Design review: a nanobody against a HicA family toxin

The starting design is a 124-residue nanobody that sets all three CDR loops against helices and adjoining loops of its target, a type II toxin-antitoxin system HicA family toxin from Verrucomicrobiota. Nothing here is measured in a lab: structures and outcomes alike are computed.

Target sequence: MRLPRDVSGPELVKALRTLGYESTRQRGSHLRVTTQQGGQHHEVVPNHRSIKTGTLSGILKSIAAHHRMTVDELLAILKL

Starting design: QVQLVESGGGLVQAGGSLKVSCAASGRTSDDYFMAWFRQAPGKEREFVSGILTESYTLYADSVKGRFTISRDNTKNTVSLQMDSLKPEDTAVYYCAAFDRGEAYIGKPEYAAYWGQGTQVTVSS

Predicted starting complex, target first:
Amino acid sequence: MRLPRDVSGPELVKALRTLGYESTRQRGSHLRVTTQQGGQHHEVVPNHRSIKTGTLSGILKSIAAHHRMTVDELLAILKL
Amino acid sequence: QVQLVESGGGLVQAGGSLKVSCAASGRTSDDYFMAWFRQAPGKEREFVSGILTESYTLYADSVKGRFTISRDNTKNTVSLQMDSLKPEDTAVYYCAAFDRGEAYIGKPEYAAYWGQGTQVTVSS
């Protein structure tokens, strides 16, 4: 699995709109997003200029699992 | 600057099949997600199907199991195979293109480009 470098929180949230994620209220340094596509699923995205690789991997794995795809397929959809 | 041209519409008996196609020109399919919408007289334009990858396709509940969306990147086309057609499938079918990473594919207001539509009529 090859992760993009220097992905910001806002960039990730914007890209996730393609899978139906809408942002809600920010809580501290985190952005909360929710989708109804494929069922309800919530994620919390750090509002940082560069998301740490481990955190990004965890978020992407959670999203990919909900949508029944591989992380590589997810990355192709998001084009981070 | 993407132009979308639908084809393949027509009149078909209930229970029959029809395939509509959408040819895209201007830019490669790598820049856009493609979807089909439809609009029946007096109704709002509604989502029918979309394709994000060959293994991740979306369908409205009303067409699941009857319609199949597919993409041919060598011809830069997206197609919708419509089987077991019902009179309530009668509508103008529109092809739409959505920018990758910016837009919710199931909502018509997020489409960047639209085709002119192709009429599908299903008689009893």

Residues are numbered sequentially along each chain, not by an antibody scheme. The binder's Phe33 (CDR1), Leu52 and Thr53 (CDR2) gather around target Ile77. Further along CDR2, Ser55 hydrogen-bonds to target Glu73, and Tyr56 lies against target Leu19, His67 and Met69. CDR3 runs past target Lys14, Thr18 and Gly20, and brings its Arg100 near the like-charged target Lys79.

Trial 1. Ala103Arg lengthens a CDR3 residue whose backbone hydrogen-bonds to target Thr18. The variant is predicted to bind worse than the starting design. It has no reliable pose from which to read contacts, but this part of the loop may not accommodate a long, charged side chain.

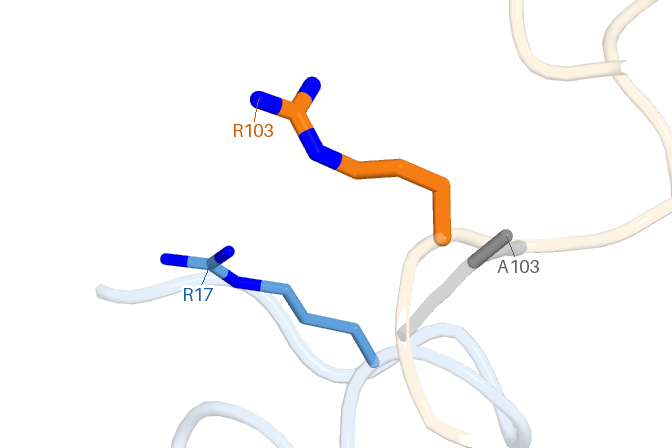
Ala103Arg beside target Arg17, with the old side chain in gray, the new one in orange and the target in blue. In every panel, a dashed line is a polar contact in that particular model; the description keeps to bonds found in a majority of the models.

Trial 2. Tyr56Pro removes the CDR2 ring that touches target Leu19, His67 and Met69 and hydrogen-bonds to that histidine. Predicted affinity decreases. The binder's placement becomes uncertain; proline probably cannot cover the same surface and may also distort the loop.

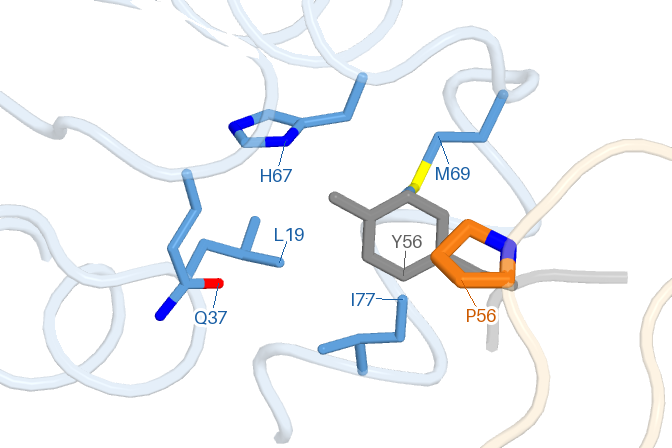
Tyr56Pro with target Leu19, Gln37, His67, Met69 and Ile77.

Trial 3. Phe33Tyr adds a hydroxyl to the CDR1 ring resting on target Thr18 and Ile77. It underperforms in silico, and its contacts cannot be assigned. The hydroxyl may crowd the site or be buried without a partner.

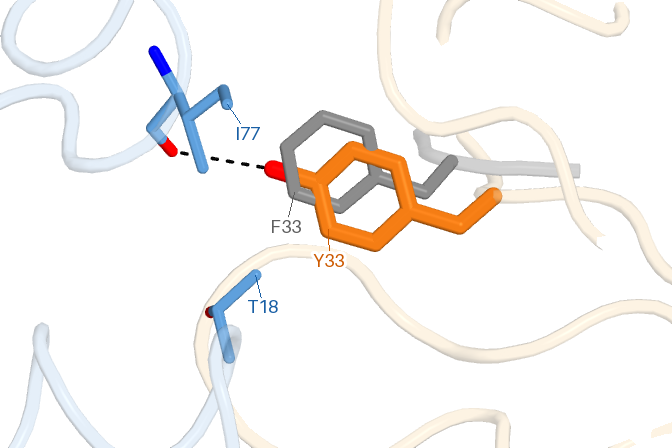
Phe33Tyr with target Thr18 and Ile77.

Trial 4. Leu52Gly strips away a CDR2 side chain that leans on target Ile77. The design is predicted to bind worse. No dependable pose emerges, though glycine plausibly leaves a gap in the hydrophobic packing.

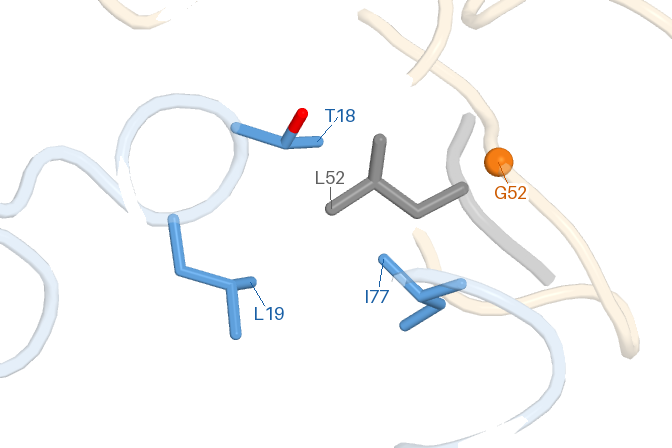
Leu52Gly laid onto the earlier design's pose, with target Thr18, Leu19 and Ile77.

Trial 5. Phe33Gly deletes the ring that meets target Thr18 and Ile77. Predicted affinity falls, and the pose is unresolved. Loss of nonpolar cover over those two residues is the likely cost.

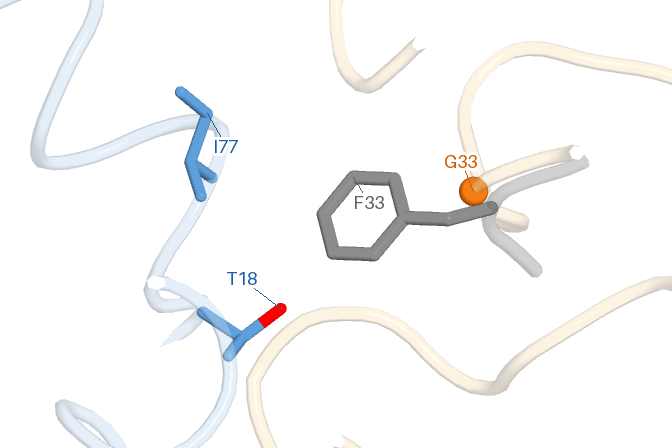
Phe33Gly beside target Thr18 and Ile77.

Trial 6. Tyr56Phe keeps the ring that contacts target Leu19, His67 and Met69 but drops its hydroxyl. The variant underperforms in silico and cannot be placed with confidence. Since only the hydroxyl differs, the hydrogen bond to target His67 probably matters.

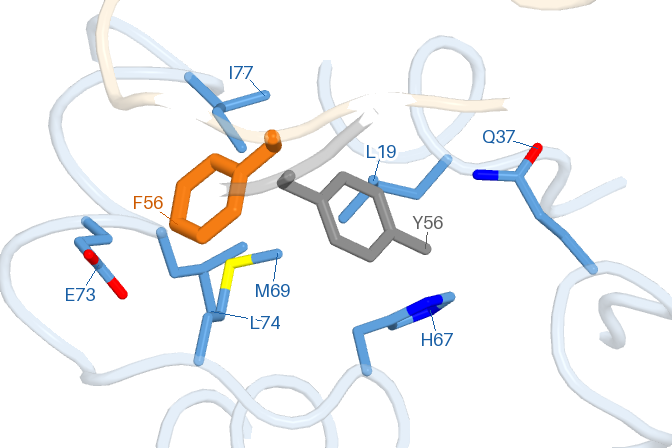
Tyr56Phe laid onto the earlier design's pose, with target residues including Leu19, Gln37, His67 and Met69.

Trial 7. Phe33Leu swaps the ring on target Thr18 and Ile77 for a smaller, branched hydrophobe. Predicted affinity decreases, with no trustworthy pose. Hydrophobicity alone seems insufficient, so the ring's reach or flat shape may count.

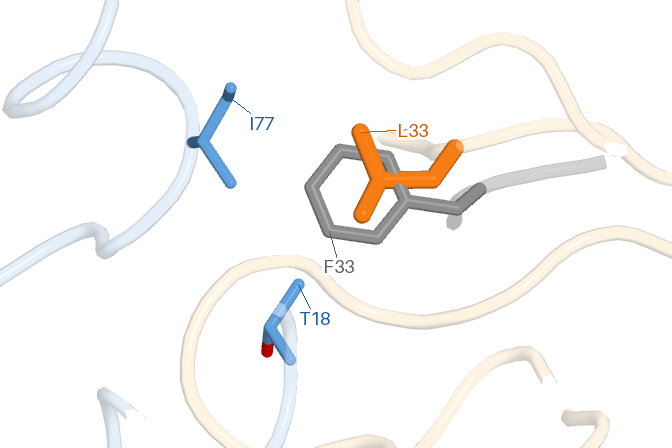
Phe33Leu next to target Thr18 and Ile77.

Trial 8. Phe33Ile/Tyr56Lys replaces two rings, the first touching target Thr18 and Ile77, the second target Leu19, His67 and Met69. The pair is predicted to bind worse. The new contacts are unknown and the two effects cannot be separated, although both mutations give up aromatic surface and lysine brings charge to a largely nonpolar patch.

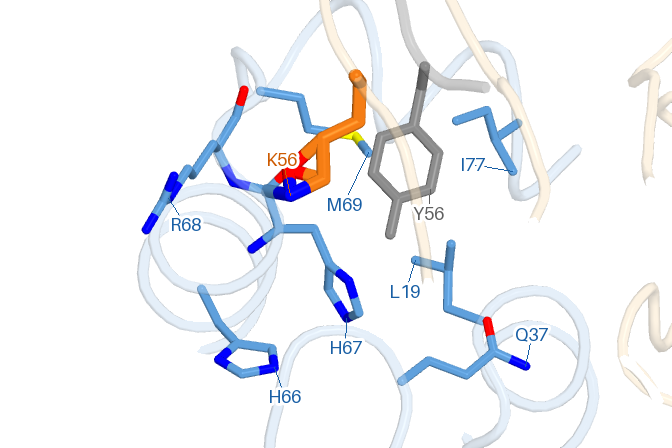
Tyr56Lys with target residues including Leu19, His67, Arg68 and Met69.

Trial 9. Phe33Pro/Leu58Tyr changes the ring over target Thr18 and Ile77 along with the CDR2 leucine against target Gln37. This combination underperforms in silico and leaves the pose in doubt. Losing Phe33 could suffice to explain that, so little is learned about binder position 58.

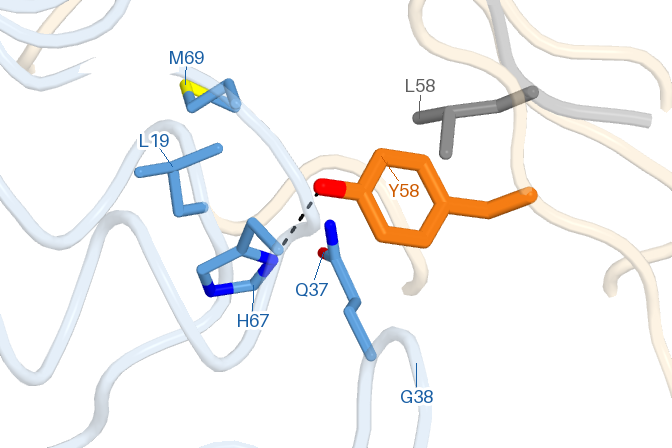
Leu58Tyr with target Leu19, Gln37, Gly38, His67 and Met69.

Trial 10. Phe33Thr puts a short polar side chain where the ring contacts target Thr18 and Ile77. Predicted affinity drops, and the starting design remains the running best. No firm pose is available, but threonine presumably lacks the size and nonpolar surface to replace phenylalanine.

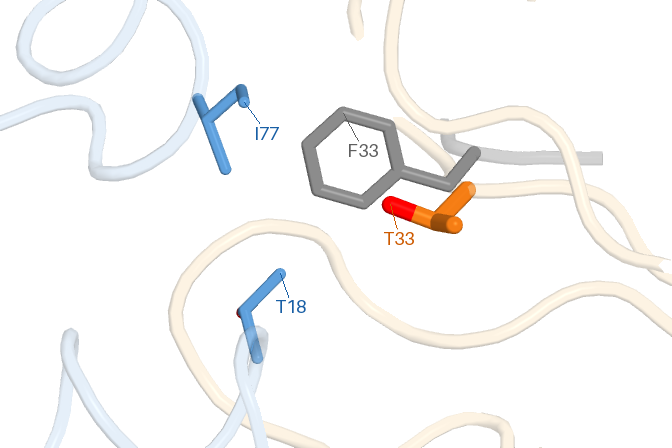
Phe33Thr alongside target Thr18 and Ile77.

Trial 11. Ala103Gln places a longer, neutral side chain on the residue whose backbone bonds to target Thr18. It is predicted to bind worse, with its position on the target unclear. Taken with the arginine result, this points to bulk more than charge.

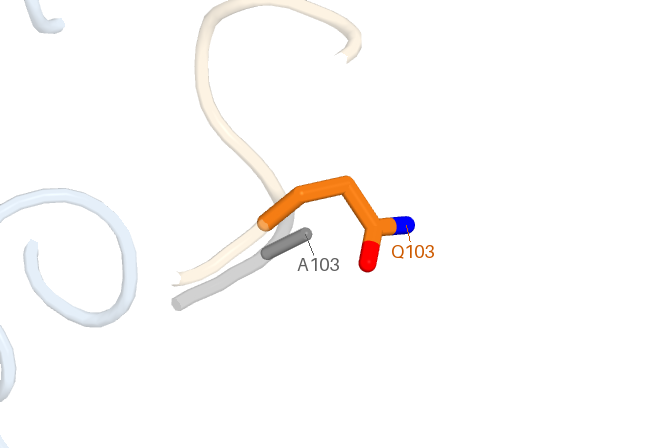
Ala103Gln, with no target residue near enough to be drawn.

Trial 12. Leu52Tyr/Tyr110Gln alters the leucine on target Ile77 and a CDR3 tyrosine with no lasting target contact. The variant outperforms the starting design in silico and becomes the running best. Tyr52 still touches target Ile77, adds target Thr18, Leu19 and Gln37, and hydrogen-bonds to Gln37 and the Thr18 backbone. Binder Tyr104 gains packing against target Leu19 and a hydrogen bond to Gln37, while binder Gly101 loses its backbone bond to target Thr18. Gln110 does not engage the target, so Tyr52, combining a broad ring with a polar tip, is the likelier contributor, though neither mutation is tested alone.

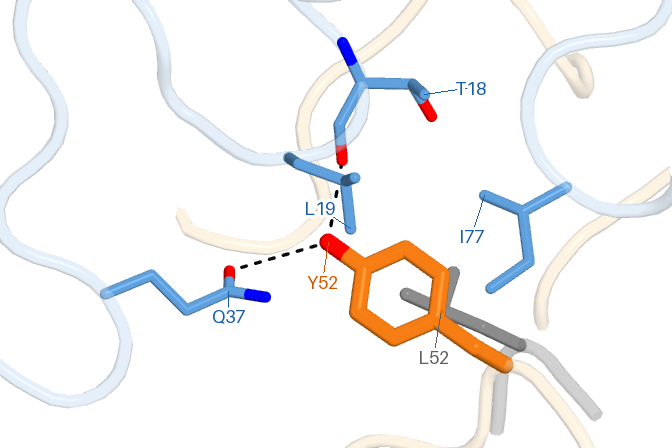
Leu52Tyr with target Thr18, Leu19, Gln37 and Ile77.

Trial 13. Tyr104Trp enlarges the CDR3 ring that now lies on target Leu19 and Gly20 and hydrogen-bonds to target Gln37. Predicted affinity increases, and the mutation joins the previous two. Trp104 keeps the same partners, and binder Gly101 regains its backbone bond to target Thr18. The indole may cover the flat surface at target Gly20 more fully while still donating a hydrogen bond.

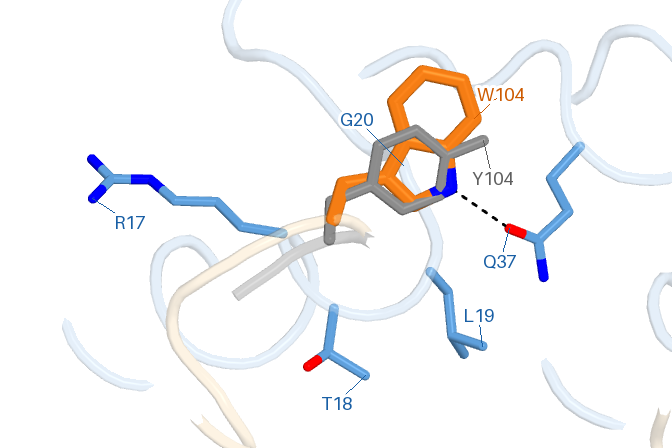
Tyr104Trp with target Arg17, Thr18, Leu19, Gly20 and Gln37.

Trial 14. Tyr52Ser/Asp99Thr shortens the tyrosine spanning target Thr18, Leu19, Gln37 and Ile77, and replaces a CDR3 aspartate that only grazes target Thr18. The design is predicted to bind far worse than the running best, and no reliable pose remains. Serine's hydroxyl probably cannot reach the tyrosine's partners, and the ring is gone, but Asp99Thr may share the blame.

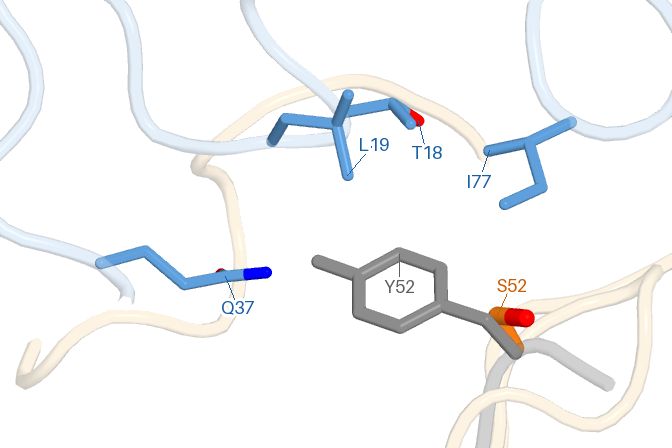
Tyr52Ser laid onto the earlier design's pose, with target Thr18, Leu19, Gln37 and Ile77.

Trial 15. Ala103Gly removes the methyl from a residue that, in the running best, just brushes target Arg17 and Thr18. Predicted affinity increases greatly, and the mutation is kept. Gly103 touches those residues just as lightly, so its own contacts do not explain the gain. Elsewhere, binder Gly101 adds a backbone hydrogen bond to target Lys14, and binder Asp30 forms a salt bridge with target Lys79. Binder Arg100 comes close to that lysine and loses a hydrogen bond to the backbone of target Ala76. Glycine may let CDR3 adopt a shape that side chains hinder, consistent with the arginine and glutamine results.

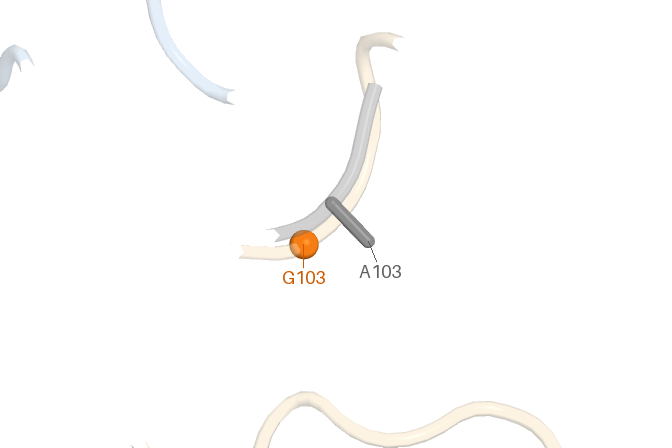
Ala103Gly, with no target residue close enough to appear.

Trial 16. Asp30Arg reverses the charge of the CDR1 residue paired with target Lys79. Predicted affinity is about unchanged, so the running best keeps Asp30. Arg30 makes no persistent target contact, which suggests that the salt bridge contributes little.

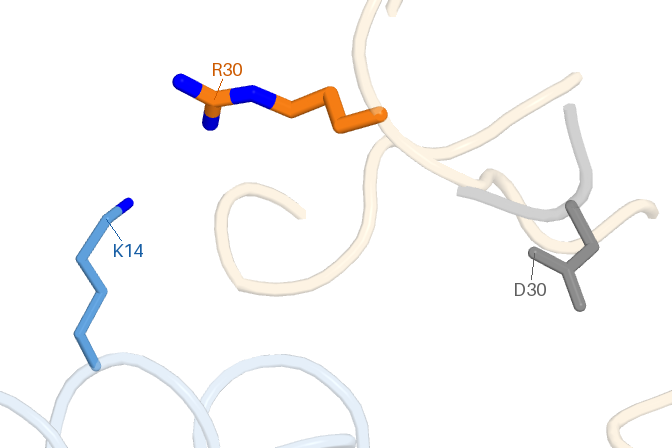
Asp30Arg, with the old binder laid onto the new pose and target Lys14 drawn.

The best design overall comes from trial 15 and carries Leu52Tyr/Ala103Gly/Tyr104Trp/Tyr110Gln. It is predicted to bind far better than the start, with a confidently modelled interface.

Final design: QVQLVESGGGLVQAGGSLKVSCAASGRTSDDYFMAWFRQAPGKEREFVSGIYTESYTLYADSVKGRFTISRDNTKNTVSLQMDSLKPEDTAVYYCAAFDRGEGWIGKPEQAAYWGQGTQVTVSS

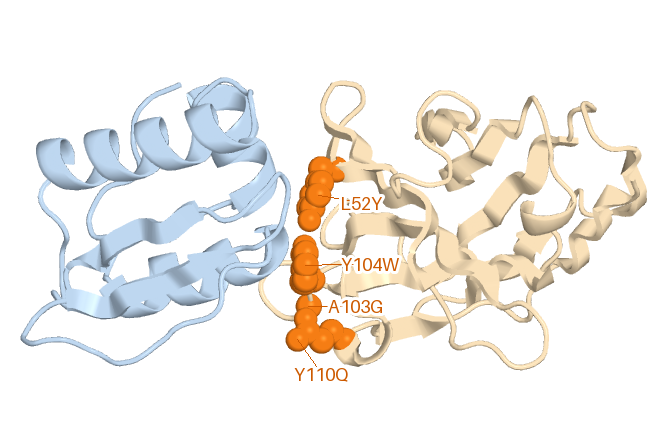
The whole final complex, with the target in pale blue, the binder in pale orange and the side chains that differ from the start as orange spheres.

The predictions favor a binder that covers target Thr18, Leu19, Gly20, Met69 and Ile77 with aromatic rings and hydrogen-bonds to the polar groups beside them. On the binder, that means phenylalanine at 33, tyrosine at 52 and 56, and tryptophan at 104. The last three all bond to target Gln37 in the final model, and Tyr56 also bonds to target His67. Glycine is favored at binder position 103, where the neighboring Gly101 and Glu102 make backbone hydrogen bonds along the target helix at Lys14, Arg17 and Thr18.

Salt bridges have less support: binder Asp30 appears dispensable, while binder Glu102 and Lys107, paired with target Lys14 and Glu22 respectively, are untested. The predictions argue against replacing the binder's Phe33, even with tyrosine, shrinking position 52, removing the hydroxyl or ring at 56, and adding bulk at 103.